Biochemist: The target is a DUF2188 domain-containing protein from Sphingomonadaceae: MPTSRNDFHVFRRGLEWAVSLHGVALDVFASQKAALNRAIDAAHQIGMQGSEAQVLLIESNSSPRPQWVFGHHPYPPTA

The starting antibody Fv is: VH: QVQLVQSGAEVKKPGASVKVSCKAFGYTFTKYDMHWVRQAPGQGLEWVGWIKKKNGETNYAQKFQGRVTMTRDTSISTAYMELSRLRSDDTAVYYCARGMEFLNEMAIWGQGTMVTVSS VL: DIQMTQSPSSVSASVGDRVTIACRASESVDNDLNWYQQRPGKAPQLLIYAAAILYSGVPSRFSGSGSGTDFTLTINSLQPEDFATYYCQQNYSSPFTFGGGTKLEIK

Folding the sequences together gives this model.
Amino acid sequence: MPTSRNDFHVFRRGLEWAVSLHGVALDVFASQKAALNRAIDAAHQIGMQGSEAQVLLIESNSSPRPQWVFGHHPYPPTA
Amino acid sequence: QVQLVQSGAEVKKPGASVKVSCKAFGYTFTKYDMHWVRQAPGQGLEWVGWIKKKNGETNYAQKFQGRVTMTRDTSISTAYMELSRLRSDDTAVYYCARGMEFLNEMAIWGQGTMVTVSS
Amino acid sequence: DIQMTQSPSSVSASVGDRVTIACRASESVDNDLNWYQQRPGKAPQLLIYAAAILYSGVPSRFSGSGSGTDFTLTINSLQPEDFATYYCQQNYSSPFTFGGGTKLEIK
């Protein structure tokens, strides 16, 4: 049984970094840090409303991996 | 409802030209790239080229360079592909396909236009 | 141009099976690899982009993996509506070339 989960994907596209949710691109950024921060902000907002949310990073030569998980990582993220 | 509606089937003789239209509905036309992809009967997909949202710049597969022209009329939300000096191996279904906002993956497709080139 | 090679060219499977389709690029395309489904007589539909991201509305039984030159589409628990032809496509470098397709037939 599928449970709705809010997985933000952050991935590189050329010289930019994109953020998508539920298969739809939301925005692009000049840096990975900016894309991750935006995704984490959005995931945190969703999590505070009671839904599951996380941010996954897609890199070359690896499976998508969690960068931030609501309820398991601090907000704002620490250095 | 986001939708791409293409012009009807065409039958052409070798050496002629064809111009296929693709009218967009339900979204802001100028925010998205438009691709053209063809498929010969019983064959796979072949990328022909695209017209980008930025100033209508175009890029074509080398195979079509010099024979294809992609244009758009933003006042009527319509993209066009014209292929000249037609040959029998240009017989195919031609699809228009819209990119995603911010990205260029082909998310929304037209219904296809059959172009038949026969002597 | 970057050549995309799919294997197998066709596969027969039963409802409920797990099916794996491979796609290989002639040079690295990073994660700029997309998968499309085309049912007979219909336009293609986007399934997966950026190698692993399911497009909106695509069932979770579909998944994509890989990066660089070697990519895989997996269908877990095959359903009757999944028989179609599947294409990979790179959008790393123009022209944005497709693989030759894999026809999935249900036994």
């Amino acid at each position: 049984m599928p449970t709705s989960r809010n997985d933000f994907h952050v991935f590189r596209r050329g010289l930019e970094w994109a953020v998508s949710l539920h298969g739809v691109a939301l925005d692009v950024f000049a840096s990975q840090k900016a894309a991750l921060n935006r995704a984490i902000d959005a995931a945190h907002q969703i999590g505070m409303q009671g839904s599951e949310a996380q941010v996954l990073l897609i890199e070359s030569n690896s499976s998508p991996r969690p960068q931030w998980v609501f309820g398991h990582h601090p907000y704002p993220p620490t250095a | 409802q986001v939708q791409l509606v293409q012009s009807g089937a065409e039958v052409k003789k070798p050496g002629a030209s064809v111009k296929v239209s693709c009218k967009a509905f339900g979204y802001t036309f100028t925010k998205y790239d438009m691709h053209w992809v063809r498929q010969a009967p019983g064959q796979g997909l072949e990328w022909v080229g695209w017209i980008k949202k930025k100033n209508g710049e175009t890029n074509y597969a080398q195979k079509f360079q010099g024979r294809v022209t992609m244009t758009r009329d933003t006042s009527i939300s319509t993209a066009y592909m014209e292929l000249s000096r037609l040959r029998s191996d240009d017989t195919a279904v031609y699809y228009c396909a819209r990119g995603m906002e911010f990205l260029n993956e082909m998310a929304i497709w037209g219904q296809g236009t059959m172009v038949t080139v026969s002597s | 141009d970057i050549q995309m090679t799919q294997s197998p060219s066709s596969v027969s499977a039963s409802v409920g099976d797990r099916v794996t389709i491979a796609c290989r690029a002639s040079e690295s395309v990073d994660n700029d690899l997309n998968w499309y489904q085309q049912r007979p007589g219909k336009a293609p539909q986007l399934l997966i982009y950026a190698a692993a991201i399911l497009y909106s509305g695509v069932p979770s039984r579909f998944s994509g993996s890989g990066s660089g030159t070697d990519f895989t589409l997996t269908i877990n628990s095959l359903q009757p509506e999944d028989f179609a032809t599947y294409y990979c496509q790179q959008n790393y470098s123009s022209p944005f070339t497709f693989g030759g397709g894999t026809k999935l037939e249900i036994k």

Structural biologist: Every structure and binding effect discussed here is computed, not measured.

Biochemist: Numbering sequentially along the heavy (H:) and light (L:) chains, the first design changes H:asparagine 104 to glutamate and L:isoleucine 53 to tyrosine. H:Asn104 grazes the target's Arg13, while L:Ile53 rests against its His9, Phe11 and Ile58. Claim: this variant binds better. Agree or disagree?

Structural biologist: Disagree; it is predicted to bind far worse. No reliable binding pose emerges. Tyrosine may be too bulky for the isoleucine's niche, but the two substitutions cannot be separated.

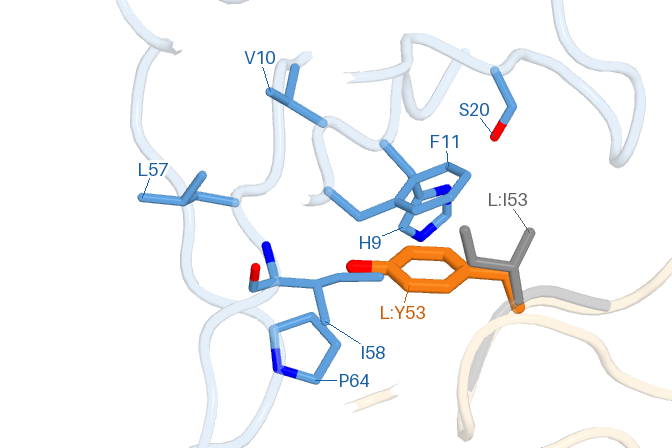
L:isoleucine 53 (gray) to tyrosine (orange), overlaid on the earlier pose, with target residues including His9, Phe11 and Ile58 in blue. In every panel, a dashed line is a polar contact in that particular model; the description keeps to bonds found in a majority of the models.

Biochemist: Say we change H:asparagine 104, beside the target's Arg13, to aspartate, and L:asparagine 31, which brushes its Ile58, Glu59 and Ser60, to aspartate too. Gain, loss or no real change?

Structural biologist: A large predicted loss, with no dependable model of the complex. A negative charge near the target's Glu59 could be repelled, though this pair alone cannot establish that.

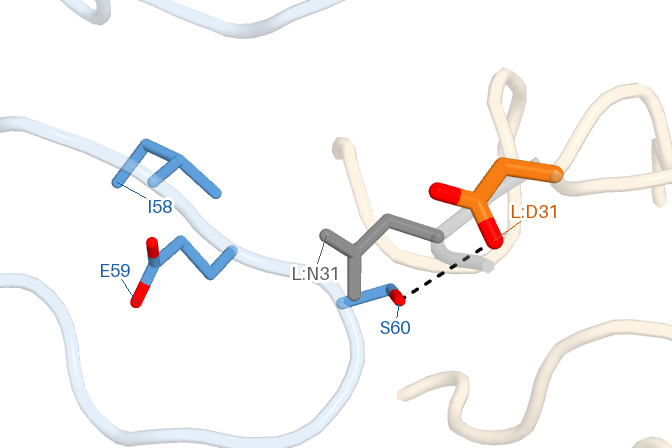
L:asparagine 31 to aspartate, with target Ile58, Glu59 and Ser60.

Biochemist: Gain, loss or no change from taking that same loosely engaged L:asparagine 31 to isoleucine?

Structural biologist: A predicted gain, and this becomes the working design. L:Ile31 settles against the target's Phe11, and neighbouring L:Asp30 gains a hydrogen bond to target Ser60. A nonpolar side chain probably covers the aromatic ring better than an amide can.

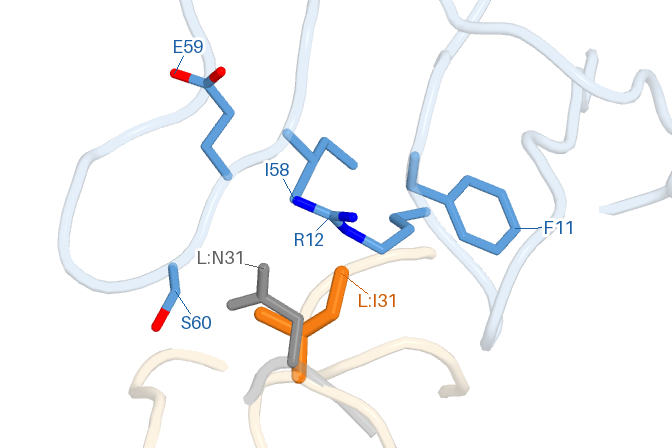
L:asparagine 31 to isoleucine, with target Phe11, Ile58 and Ser60.

Biochemist: H:Phe102 lies against target Leu26, Asp27 and Val28. L:Tyr49 contacts target Phe11 and Gly23, hydrogen-bonding to Ser20 and the Gly23 backbone. Does binding get worse or better with H:phenylalanine 102 to methionine plus L:tyrosine 49 to histidine?

Structural biologist: Far worse, the prediction says, and the antibody has no convincing placement. Both substitutions replace large rings, and histidine may fall short of tyrosine's hydrogen-bond partners. Either could be responsible.

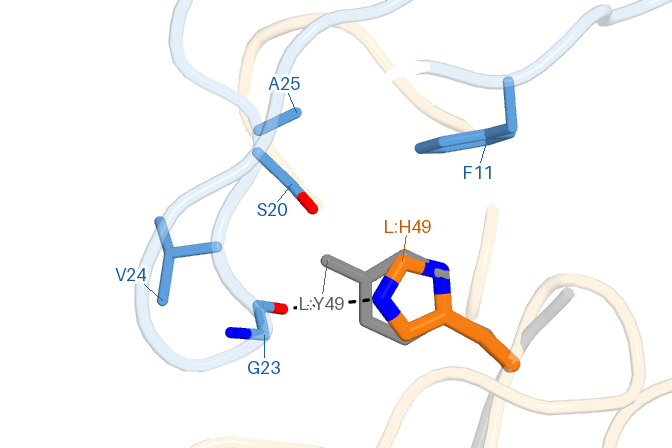
L:tyrosine 49 to histidine, with target Phe11, Ser20 and Gly23.

Biochemist: L:Asp30 hydrogen-bonds to target Ser60. Claim: L:aspartate 30 to serine improves on the working design. Agree or disagree?

Structural biologist: Disagree; modelled binding is far worse, without a trustworthy pose. Serine can also hydrogen-bond, so aspartate's reach or charge may matter. In the starting complex, that charge pairs with target Arg12.

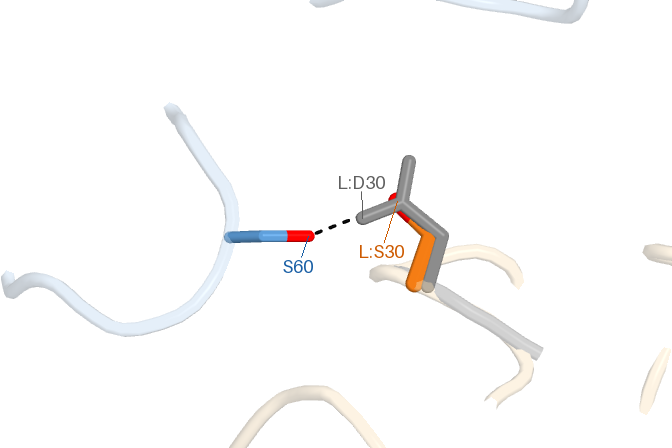
L:aspartate 30 to serine, with target Ser60.

Biochemist: Say we change H:glutamate 105, which forms a salt bridge with target Arg13, to tyrosine. Gain, loss or no real change?

Structural biologist: A large computed loss. The new contacts are uncertain, but the likely cost is trading the arginine's charge partner for a bulky neutral ring.

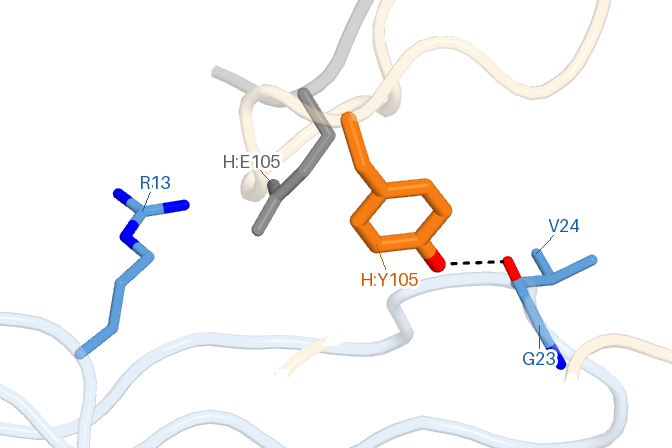
H:glutamate 105 to tyrosine, with target Arg13, Gly23 and Val24.

Biochemist: H:Met100, in CDR-H3, only skims target Gly23 and Ala25. Gain, loss or no change from H:methionine 100 to isoleucine?

Structural biologist: A large predicted loss, leaving no well-defined complex. Such faint contacts don't explain it. Branching close to the backbone might disturb the loop's shape.

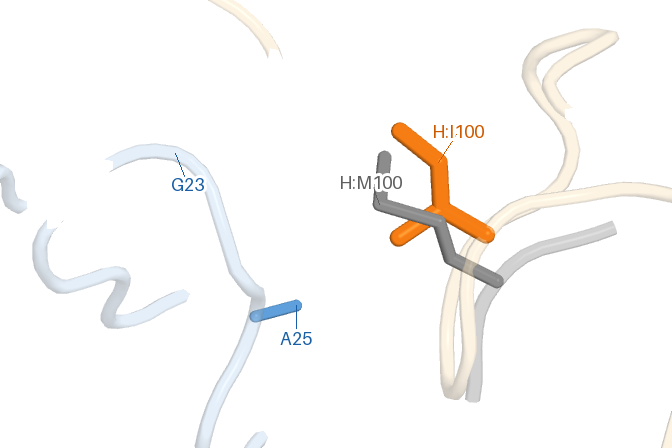
H:methionine 100 to isoleucine, with target Gly23 and Ala25.

Biochemist: L:Asn91, in CDR-L3, just reaches target Arg13. Can you tell me whether binding gets worse or better with L:asparagine 91 to aspartate?

Structural biologist: Worse, by prediction, even though L:Asp91 forms a salt bridge with that arginine. H:Glu105 and L:Asp32 already pair with it, so another acid may not repay the cost of shedding water and crowding like charges.

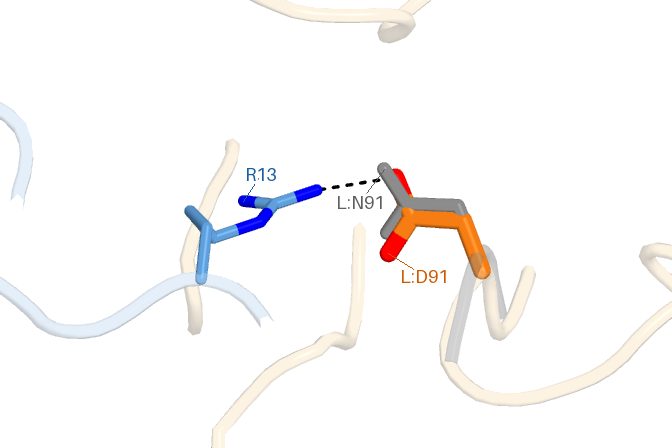
L:asparagine 91 to aspartate, with target Arg13.

Biochemist: H:Phe102 covers target Leu26 through Val28, while L:Ser56 lightly touches target His22 through Val24. Claim: H:phenylalanine 102 to asparagine with L:serine 56 to methionine makes a better binder. Agree or disagree?

Structural biologist: Disagree; it is expected to bind worse. L:Met56 meets target His22 and L:Tyr55 meets target Gly23, but H:Asn102 only grazes the strand. H:Leu103 also loses its packing against target Arg13, and L:Tyr49 its hydrogen bond to the Gly23 backbone. Those losses seem to outweigh the additions.

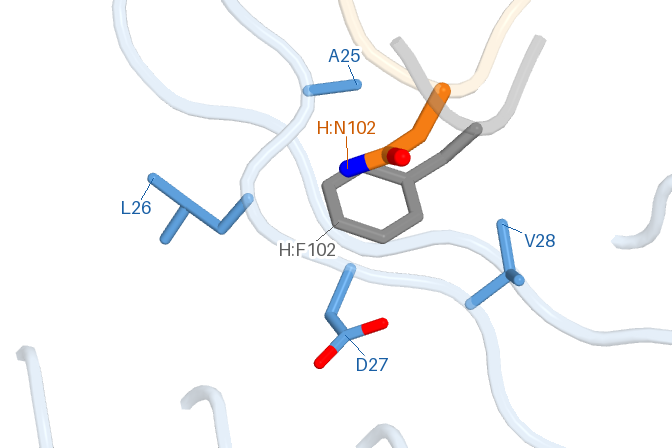
H:phenylalanine 102 to asparagine, with target Ala25 through Val28.

Biochemist: Say we change H:asparagine 104, in glancing contact with target Arg13, to proline. Gain, loss or no real change?

Structural biologist: A modelled loss. Proline still brushes the arginine, but L:Tyr49 loses its hydrogen bond to target Ser20. Constraining the CDR-H3 backbone may shift how the antibody sits.

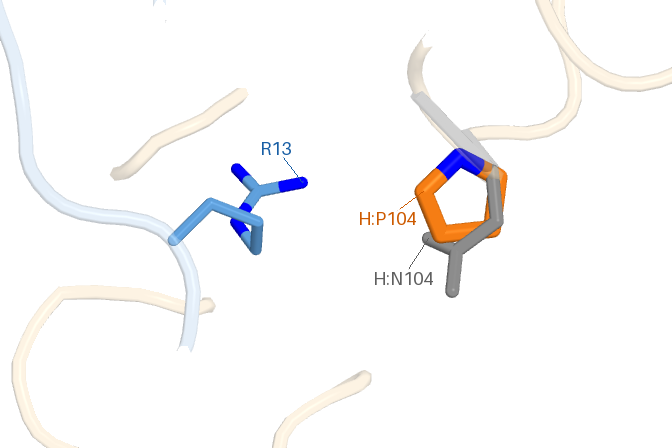
H:asparagine 104 to proline, with target Arg13.

Biochemist: Gain, loss or no change from H:phenylalanine 102 to valine with L:serine 56 to aspartate? The ring rests on target Leu26 through Val28, and the serine skims target His22 through Val24.

Structural biologist: A large predicted loss, with no credible docking arrangement. Valine may cover too little of the strand, or the added charge may be unwelcome; this design cannot distinguish them.

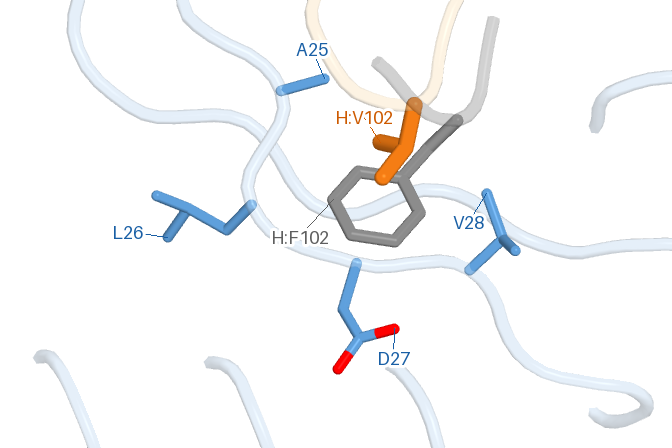
H:phenylalanine 102 to valine, with target Ala25 through Val28.

Biochemist: Does binding get worse or better with L:tyrosine 49 to glutamine? This is the framework residue engaging target Phe11, Ser20 and Gly23.

Structural biologist: Much worse in the computation, and the pose is unresolved. Glutamine offers hydrogen bonds but probably cannot replace a flat ring that packs while holding its hydroxyl in position.

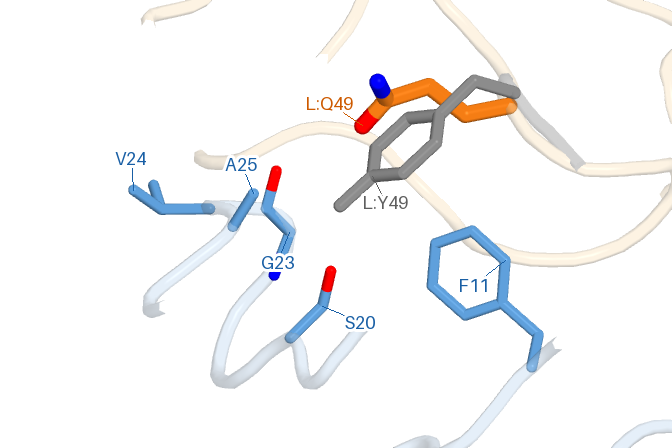
L:tyrosine 49 to glutamine, overlaid on the earlier pose, with target Phe11, Ser20 and Gly23.

Biochemist: H:Leu103 nestles among target Phe11, Arg13 and Ala25. Claim: H:leucine 103 to methionine beats the working design. Agree or disagree?

Structural biologist: Disagree; predicted binding is far worse, with no reliable contacts to inspect. Both residues are hydrophobic, which suggests that leucine's compact, branched shape matters here.

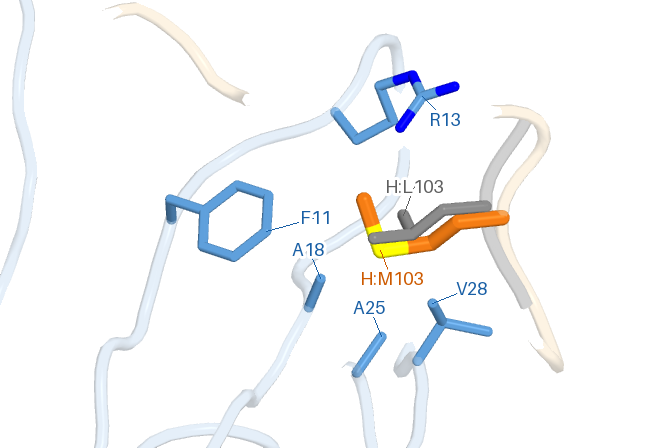
H:leucine 103 to methionine, with target Phe11, Arg13 and Ala25.

Biochemist: Say we change L:tyrosine 49, with its packing against target Phe11 and hydrogen bonds to Ser20 and Gly23, to asparagine. Gain, loss or no real change?

Structural biologist: A large computed loss, again without a settled pose. This short amide probably cannot span the same partners, consistent with a need for both tyrosine's ring and its reach.

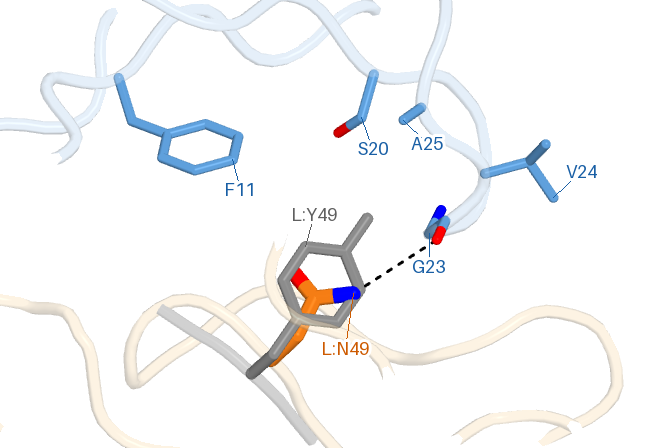
L:tyrosine 49 to asparagine, with target Phe11, Ser20 and Gly23.

Biochemist: Gain, loss or no change from H:asparagine 104 to aspartate alone, where the amide grazes target Arg13?

Structural biologist: No real change is predicted, so the working design stays. H:Asp104 makes a salt bridge, but that arginine may already have enough acidic partners. This points toward L:Asp31 as the problem in the earlier double substitution, although the backgrounds differ.

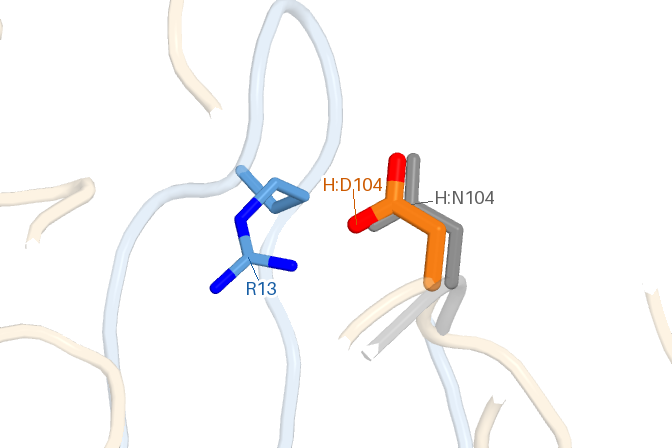
H:asparagine 104 to aspartate, with target Arg13.

Biochemist: Can you tell me whether binding gets worse or better with H:glutamate 105 to aspartate, at the existing salt bridge to target Arg13?

Structural biologist: Better, according to the prediction, and the substitution joins the working design. H:Asp105 keeps the salt bridge, so the contacts alone don't explain the gain. A shorter side chain may sacrifice less freedom in making the same pairing.

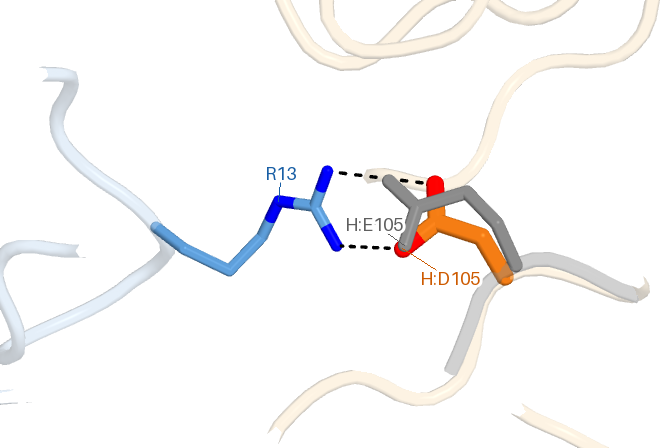
H:glutamate 105 to aspartate, with target Arg13.

Biochemist: H:Glu101 brushes target Ala25. L:Ala52, initially against target Pro64, has no consistent contact in the working design. Claim: H:glutamate 101 to arginine with L:alanine 52 to valine binds better. Agree or disagree?

Structural biologist: Agree, it is predicted to bind better, and both substitutions are kept. H:Arg101 still only brushes target Ala25, while L:Val52 reaches target Ile58. Added hydrophobic packing is a plausible reason, but the charge reversal may contribute, and neither is tested alone.

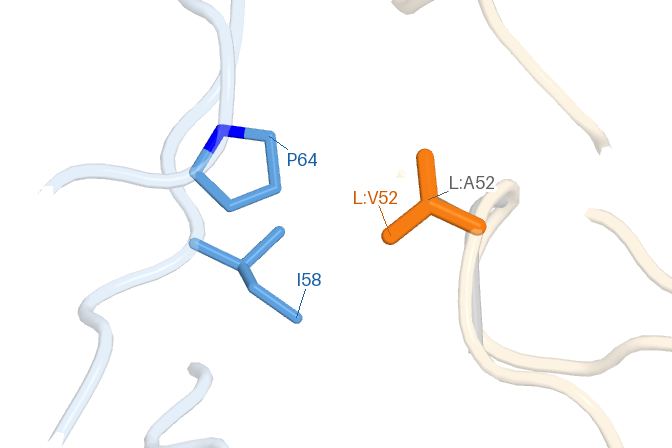
L:alanine 52 to valine, with target Ile58 and Pro64.

Biochemist: Which design is best overall?

Structural biologist: The one carrying H:Arg101, H:Asp105, L:Ile31 and L:Val52. It has a confidently modelled interface and is predicted to bind far better than the start: VH: QVQLVQSGAEVKKPGASVKVSCKAFGYTFTKYDMHWVRQAPGQGLEWVGWIKKKNGETNYAQKFQGRVTMTRDTSISTAYMELSRLRSDDTAVYYCARGMRFLNDMAIWGQGTMVTVSS VL: DIQMTQSPSSVSASVGDRVTIACRASESVDIDLNWYQQRPGKAPQLLIYAAVILYSGVPSRFSGSGSGTDFTLTINSLQPEDFATYYCQQNYSSPFTFGGGTKLEIK

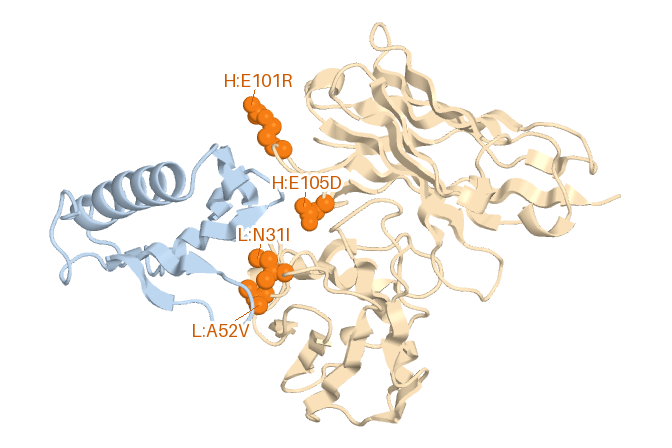
The final complex, with the target pale blue, the binder pale orange and side chains that differ from the start as orange spheres.

Biochemist: What does this target want from a binder?

Structural biologist: The predictions favor closely fitted nonpolar side chains around the target's Phe11 and Ile58. H:Leu103, L:Ala50 and L:Ile53 cover Phe11, while L:Ile53 and L:Val52 meet Ile58. In the final model, L:Ile31 lies against target Ile58 and Ser60. Aromatic residues extend the interface: H:Phe102 along target Leu26 through Val28, and L:Tyr49 against target Phe11, with hydrogen bonds to Ser20 and the Gly23 backbone.

They also favor aspartates at H:105 and L:32 for the target's Arg13, and hydrogen-bonding side chains at its Ser60 and Asn61 loop, supplied by L:Asp30 and L:Ser67.

They argue against replacing L:Tyr49 or L:Asp30, removing the acid at H:105, or putting proline at H:104. Every design replacing H:Phe102 also fares worse, though each carries another substitution. Even mild hydrophobic swaps at H:100 and H:103 look costly, and extra acids around target Arg13 bring no predicted benefit despite forming salt bridges.